Engineer: How does a nanobody grip a surface where greasy side chains sit among many acidic groups and a few lysines? The target is a bacterial protein containing a HicB-like antitoxin domain.

Target sequence: MADYKYQMIITWSDEDQAFLVDVPDLPGCKADGKTVVDAVKNANIVIDEWIEYAKEDGIAIPKPTKKLYV

Starting nanobody: DVQLVESGGGLVQPGGSLRLSCAASGFTPFIIIMGWFRQAPGKEREFIGAISWFRGTTYYAVSEKGRFTISRDNSKNTLYLQMNSLRPEDTAVYYCAAKEYFSYNFEESRFDYWGQGTLVTVSS

Co-folded model of the target and the binder:
Amino acid sequence: MADYKYQMIITWSDEDQAFLVDVPDLPGCKADGKTVVDAVKNANIVIDEWIEYAKEDGIAIPKPTKKLYV
Amino acid sequence: DVQLVESGGGLVQPGGSLRLSCAASGFTPFIIIMGWFRQAPGKEREFIGAISWFRGTTYYAVSEKGRFTISRDNSKNTLYLQMNSLRPEDTAVYYCAAKEYFSYNFEESRFDYWGQGTLVTVSS
């Protein structure tokens, strides 16, 4: 698996009894897991799939968001 | 708004085959794990298998290997379940479901979207 630099937002869901991971720079890129480690592992899998899909369809791959002090 | 509609259920003789379809609408452009469940009379809903929408990787419940095949057609946003060598114990309502969040946890509580179900009856 590639080491990606995308932001991940990790939250606990009482309803799902799981950690949820959203990748805001990649629309629809979401994963979950029983532990934070598992959730991040699954997020990296789905980032790989998102990027492969974008390459096949000729979609521009978003750059990771950087925090700007302007 | 994701909506799932199953079709293809019906009466079939033992040893027969059926192909179920699940049409998805309101689909976002990427990432759904979609899957099939069934519920026989008096039983809890049982996981059959799932497919990763983009790559088409399939995951089957251990008990269902060999007779059932999951596939999809991205151009039609349609999930399929091919059932072969049907037996009376396969009689059940079959449900299509989808997960918003990717994981290998296929418990029914983890699926966010559900179809209404289609009845399959296997009987002489």

Analyst: It has to cover the nonpolar patches while accommodating the charges around them. At the start, the binder's CDR3 loop lies along a target strand, while CDR1 and CDR2 rest against a helix. Numbering is sequential along each chain and follows no antibody scheme. Every structure and effect on binding here is a computed prediction, not a measurement.

Engineer: What happens with Phe30 to Tyr in CDR1, Phe54 to Asn in CDR2 and Glu100 to Lys in CDR3?

Analyst: Predicted affinity is far lower than for the start, and the mutant has no reliable placement. Phe30 originally lies against target Trp50 and Tyr53, Phe54 against target Glu49, Glu52 and Tyr53, and Glu100 pairs with target Lys30. Lost packing and repulsion between lysines are both plausible causes.

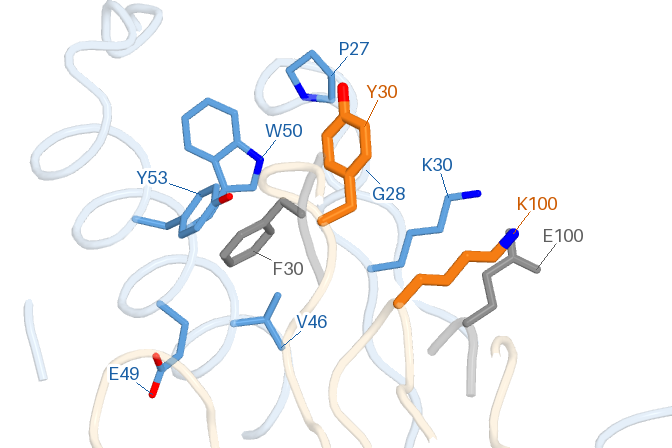
Phe30 to Tyr and Glu100 to Lys near target Lys30, Trp50 and Tyr53, with old side chains gray, new ones orange and target residues blue. Each close-up shows one of several predicted models, with close polar atoms joined by dashes; the text follows the consensus of the predictions, so the two can differ.

Engineer: And Arg55 to Lys in CDR2, with Arg110 to His in CDR3?

Analyst: This pair has much lower predicted affinity. In the start, Arg55 touches target Glu49 and Arg110 forms a salt bridge with target Asp32. Histidine is shorter and mostly neutral, so it may lose that bridge, though the new contacts are uncertain.

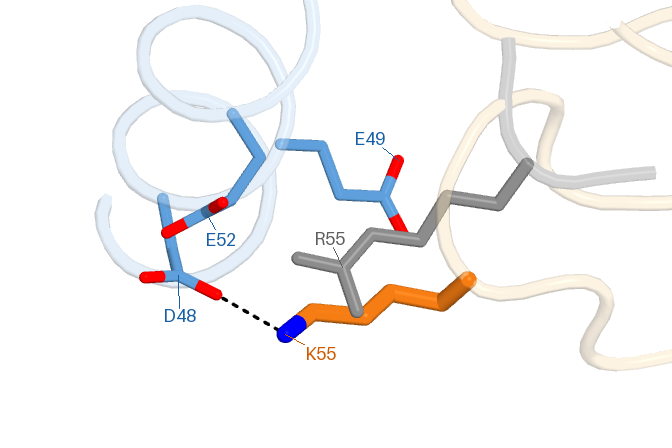
Arg55 to Lys beside target Asp48, Glu49 and Glu52.

Engineer: What about Ile31 to Tyr, Phe54 to Tyr and Phe102 to Ile, one in each loop?

Analyst: Predicted affinity falls far below the start, with no dependable pose. Ile31 has no stable contact beforehand, but Phe102 sits against target Ala31, Asn42, Ile45 and Val46, its backbone hydrogen-bonded to those of target Lys30 and Asp32. Branched isoleucine may fill that space poorly, although either tyrosine could contribute.

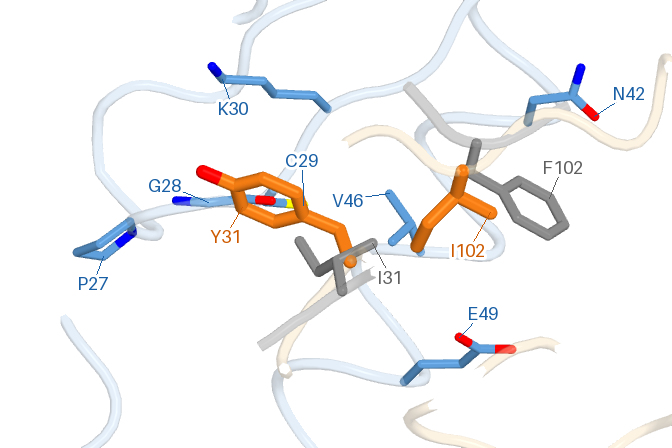
Phe102 to Ile and Ile31 to Tyr, overlaid on the earlier pose near target Lys30, Asn42 and Val46.

Engineer: Suppose the changes are Phe54 to Arg, Tyr101 to Arg and Phe102 to Tyr.

Analyst: The result is far lower predicted affinity and an unresolved binding mode. Tyr101, in CDR3, normally covers target Leu20, Asp22, Lys30, Ala31 and Asp32, and hydrogen-bonds to that Asp22. Altering it along with the neighbouring ring may unseat the loop, so this says little about Arg54 itself.

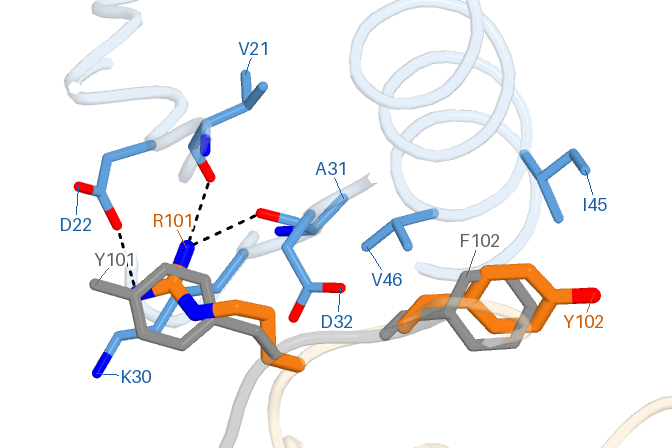
Tyr101 to Arg and Phe102 to Tyr near target Asp22, Asp32, Ile45 and Val46.

Engineer: How do Ser52 to Arg in CDR2 and Asn105 to Asp in CDR3 fare?

Analyst: Predicted affinity is higher, and this mutant becomes the running best. Ser52 has no lasting contact, whereas Arg52 reaches target Glu49 in a salt bridge. Asn105 only grazes target Lys34, whereas Asp105 pairs with it. Binder Arg110 also gains a hydrogen bond to the backbone of target Asp16, though it nears the like charge of target Lys34. Charge matching probably helps, but neither change is isolated.

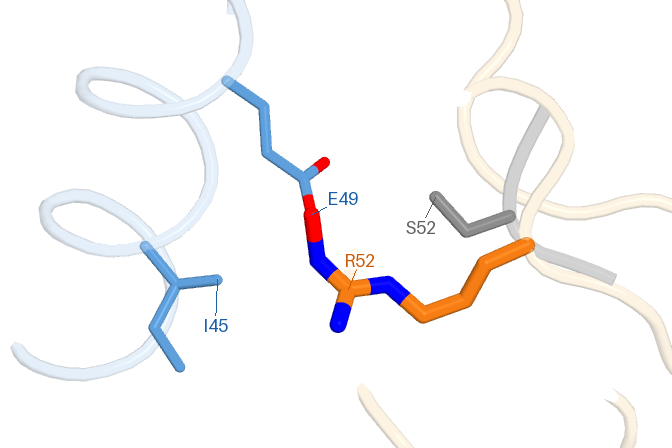
Ser52 to Arg beside target Ile45 and Glu49.

Engineer: On that background, what do Ser103 to Tyr and Arg110 to Lys do in CDR3?

Analyst: They lower predicted affinity sharply, leaving no trustworthy pose. Both original residues hold target Asp32, Ser103 by a hydrogen bond and Arg110 by a salt bridge. Tyrosine may crowd that spot, and lysine keeps the charge without arginine's spread of hydrogen-bond donors.

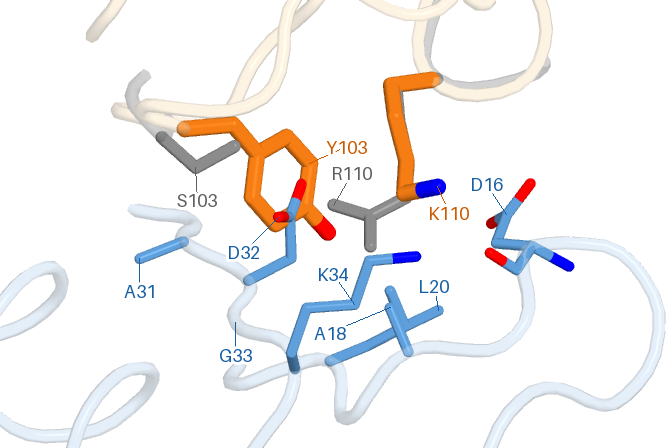
Arg110 to Lys and Ser103 to Tyr, overlaid on the earlier pose near target Asp16, Asp32 and Lys34.

Engineer: And Ser103 to Tyr paired with Tyr101 to Leu?

Analyst: Again predicted affinity is far lower, and the placement is uncertain. Leucine lacks Tyr101's flat face and the hydroxyl that reaches target Asp22, while Tyr103 probably cannot reproduce serine's short reach to target Asp32. Either could be responsible.

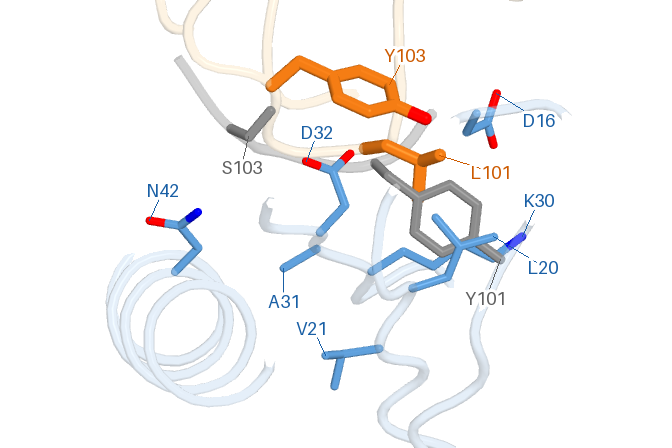
Tyr101 to Leu and Ser103 to Tyr near target Leu20, Lys30 and Asp32.

Engineer: What about Tyr101 to Asn with Asp105 to Glu?

Analyst: That mutant has lower predicted affinity than the running best. Asn101 hydrogen-bonds to the backbone of target Ala31 and still touches target Asp32, but gives up target Leu20, Asp22 and Lys30. Glu105 keeps the bridge to target Lys34, while binder Lys99 loses its bridge to target Asp32. The smaller footprint at position 101 is a likely cost.

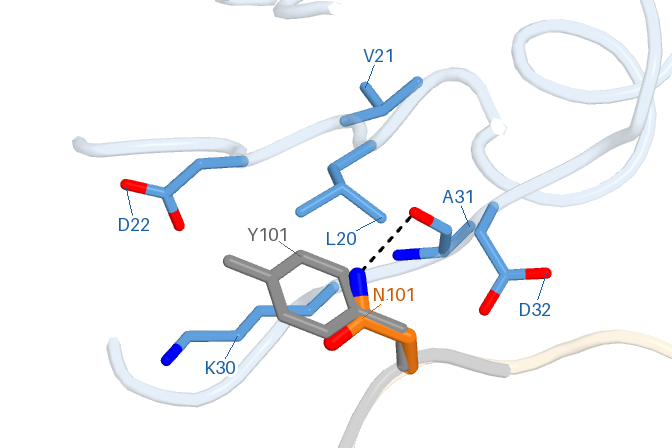
Tyr101 to Asn against target Leu20, Asp22, Ala31 and Asp32.

Engineer: Take Phe54 to Tyr, Glu100 to Arg and Ser103 to Arg together.

Analyst: Predicted affinity drops a long way, and no convincing complex emerges. Arg100 would face target Lys30 with a like charge where glutamate makes a salt bridge. Arg103 complements target Asp32 in charge but may be too large for serine's place. Tyr54's share is unknown.

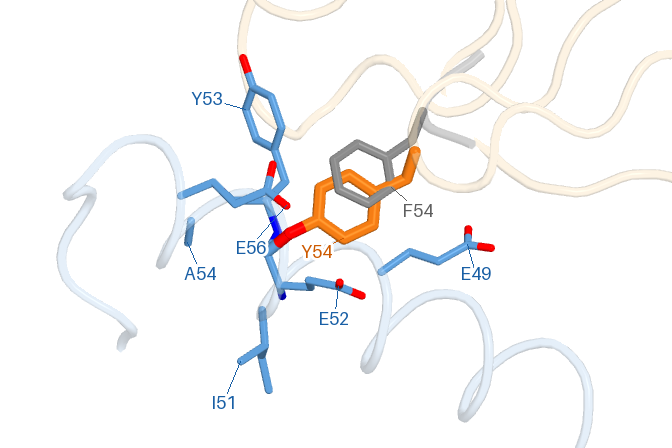
Phe54 to Tyr near target Glu49, Glu52, Tyr53 and Glu56.

Engineer: What follows from Phe102 to Leu and Glu107 to Asp, both in CDR3?

Analyst: Much lower predicted affinity. Leu102 retains the backbone hydrogen bonds and the helix contacts but no longer meets target Ala31, and the shorter Asp107 loses glutamate's bridge to target Lys34. Binder Ile32, Lys99 and Glu100 also lose their respective interactions with target Val46, Asp32 and Lys30, suggesting a wider loosening.

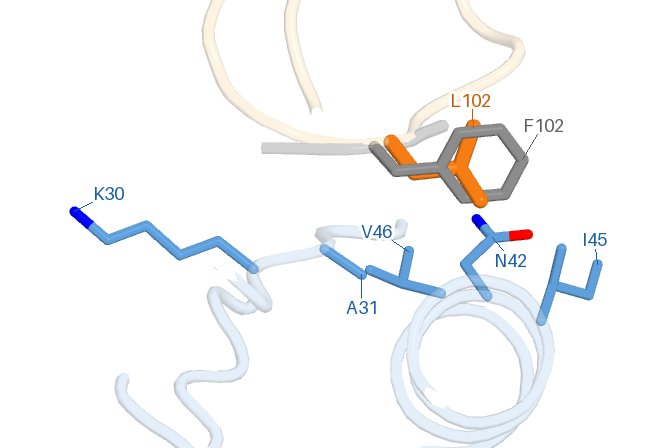
Phe102 to Leu among target Ala31, Asn42, Ile45 and Val46.

Engineer: And Pro29 to Asn alone, in CDR1?

Analyst: That single change makes predicted affinity far lower. Pro29 rests on target Tyr53, and the mutant cannot be placed with confidence. Proline may supply both a nonpolar surface and a backbone restraint that flexible, polar asparagine lacks.

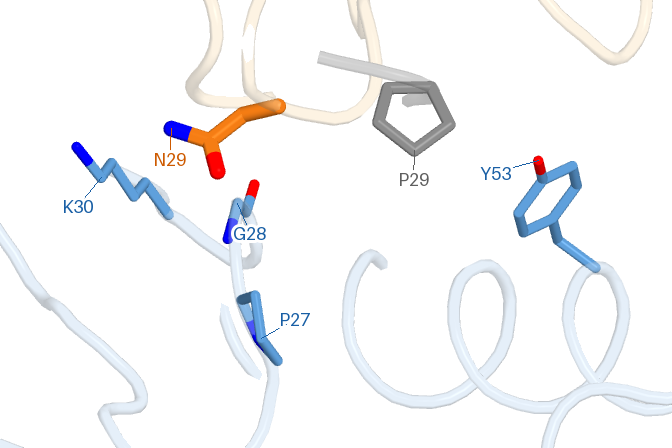
Pro29 to Asn, overlaid on the earlier pose near target Gly28, Lys30 and Tyr53.

Engineer: What does Glu100 to Ala do by itself?

Analyst: It gives higher predicted affinity and joins the running best. Ala100 merely brushes target Lys30, so that salt bridge disappears, as does binder Lys99's bridge to target Asp32. Meanwhile Pro29 gains a backbone hydrogen bond to target Tyr53, and binder Asp112 is no longer close to the like charge of target Asp16. Those shifts may compensate, since exposed salt bridges often contribute little.

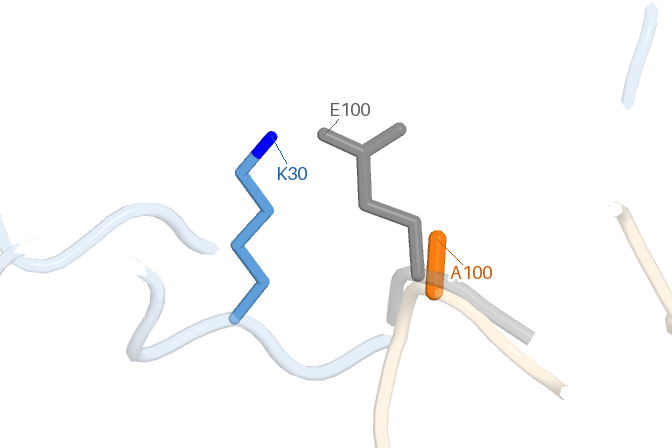
Glu100 to Ala beside target Lys30.

Engineer: From there, how about Phe54 to Arg, Tyr101 to His and Ser103 to Gly?

Analyst: Predicted affinity is far lower. Arg54 keeps phenylalanine's contact with target Tyr53 and forms salt bridges with target Glu56 and Asp57. However, His101 loses touch with target Asp22, and Gly103 lacks serine's hydrogen bond to target Asp32. Pro29's hydrogen bond also goes. The CDR3 losses may outweigh whatever arginine offers.

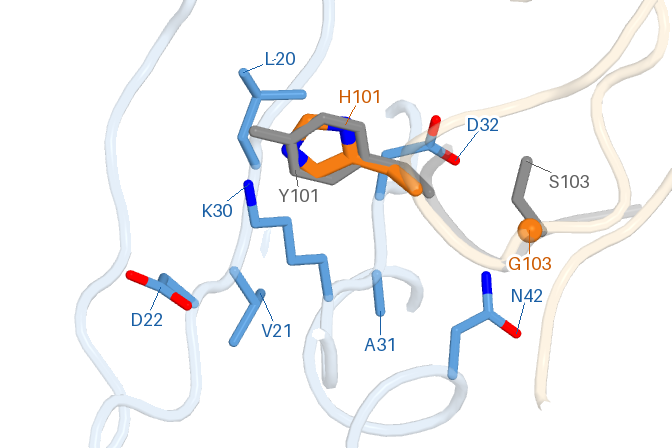
Tyr101 to His and Ser103 to Gly near target Leu20, Asp22, Asp32 and Asn42.

Engineer: And Phe102 to Tyr with nothing else?

Analyst: The added hydroxyl lowers predicted affinity greatly. Tyr102 keeps the same backbone bonds and packing partners, so the contacts do not explain it. One possibility is the cost of burying a polar group near target Ile45 and Val46.

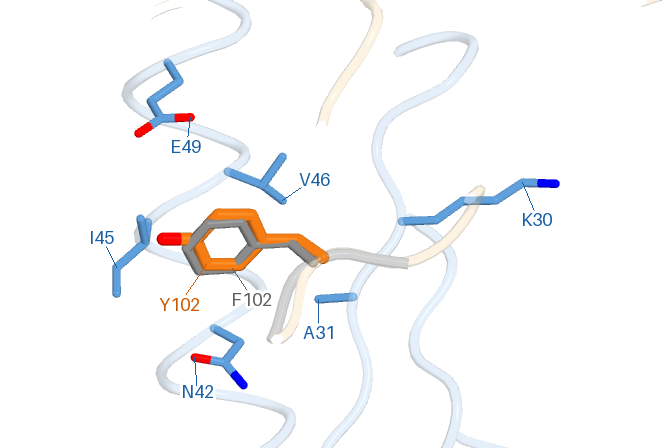
Phe102 to Tyr among target Ala31, Asn42, Ile45 and Val46.

Engineer: What about Phe54 to Arg and Thr57 to Ser in CDR2, with Ala100 to Glu?

Analyst: Predicted affinity comes out higher, making this the running best. Arg54 trades packing on target Glu52 and Glu56 for salt bridges with target Glu56 and Asp57, while staying on target Tyr53. Position 57 makes no consistent contact either way. Glu100 and Lys99 regain their bridges, binder Phe30 adds target Ala54, and binder Ile31 meets target Val46, though Pro29's hydrogen bond is lost. Arginine's fit to the acidic helix is a plausible reason, but it is not isolated.

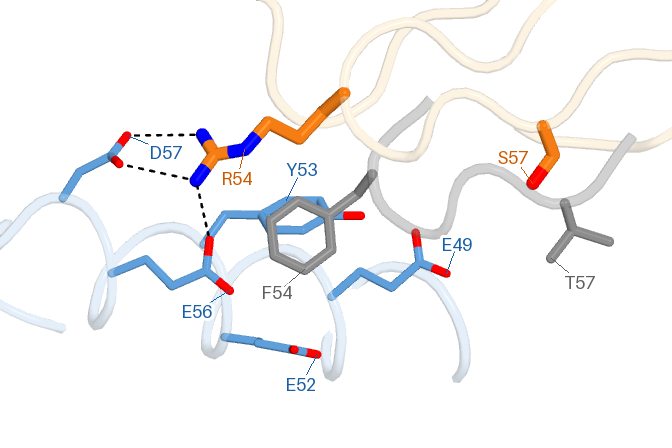
Phe54 to Arg and Thr57 to Ser, with target Glu49, Tyr53, Glu56 and Asp57.

Engineer: How does Arg54 to Lys fare alongside Ser109 to Thr in CDR3?

Analyst: Their predicted affinity is much lower. Lys54 still touches target Tyr53 but bridges to neither acid. Phe30 loses target Tyr53 and Ala54, and Lys99 its bridge to target Asp32. Position 109 only skims target Asp16 in both forms, so the loss of arginine's broad, charged tip seems the likelier cause.

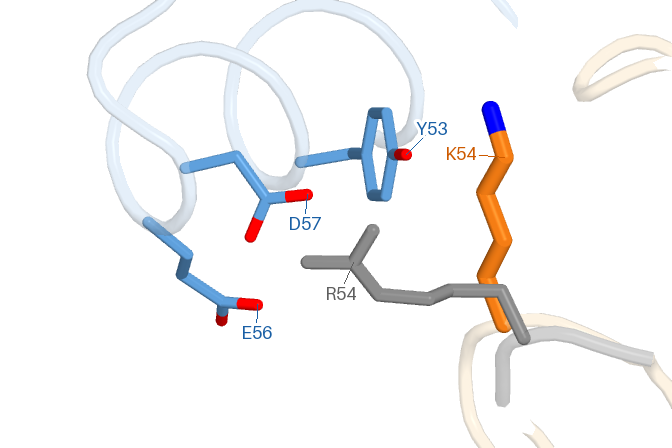
Arg54 to Lys beside target Tyr53, Glu56 and Asp57.

Engineer: And Ser57 to Thr, Tyr101 to Ser and Asp105 to Asn?

Analyst: Predicted affinity is far below the running best, with no credible pose. Before the changes, Ser57 has no regular partner and Asp105 only grazes target Lys34. Suspicion therefore falls on Ser101, which is probably too small to cover the strands as tyrosine does.

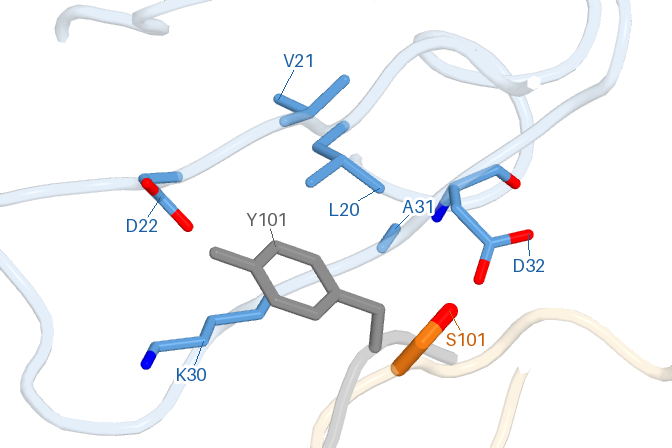
Tyr101 to Ser, overlaid on the earlier pose near target Leu20, Asp22, Lys30 and Asp32.

Engineer: Which design comes out best overall?

Analyst: The one carrying Ser52 to Arg, Phe54 to Arg, Thr57 to Ser and Asn105 to Asp, with Glu100 restored. Its predicted affinity is far higher than the start's, and its interface is modelled with confidence.

Final sequence: DVQLVESGGGLVQPGGSLRLSCAASGFTPFIIIMGWFRQAPGKEREFIGAIRWRRGSTYYAVSEKGRFTISRDNSKNTLYLQMNSLRPEDTAVYYCAAKEYFSYDFEESRFDYWGQGTLVTVSS

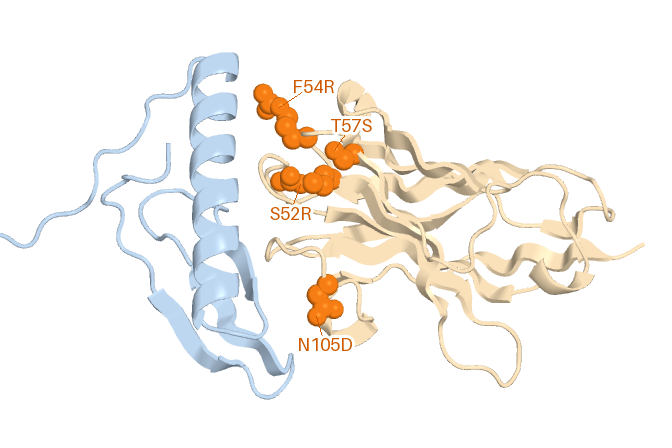
The final complex, with the target pale blue, the binder pale orange and side chains that differ from the start as orange spheres.

Engineer: So what does this target want from a binder?

Analyst: The predictions favor a CDR3 that pairs its backbone with the target strand, with Tyr101 covering the sheet and Phe102 against target Ala31, Ile45 and Val46. They favor a small hydrogen-bonding Ser103, joined by Lys99 and Arg110, around target Asp32. Along the helix, they favor Pro29 and Phe30 on the target's aromatic rings, and arginines at binder positions 52, 54 and 55 facing target Glu49, Glu56 and Asp57. Binder position 100 accepts glutamate or alanine, and aspartate suits 105, though its bridge does not persist.

The clearest changes to avoid are Phe102 to Tyr and Pro29 to Asn, each costly alone. Evidence from combined changes also argues against replacing Tyr101 or Ser103, making 102 aliphatic, putting positive charge at 100, or treating lysine as a substitute for arginine.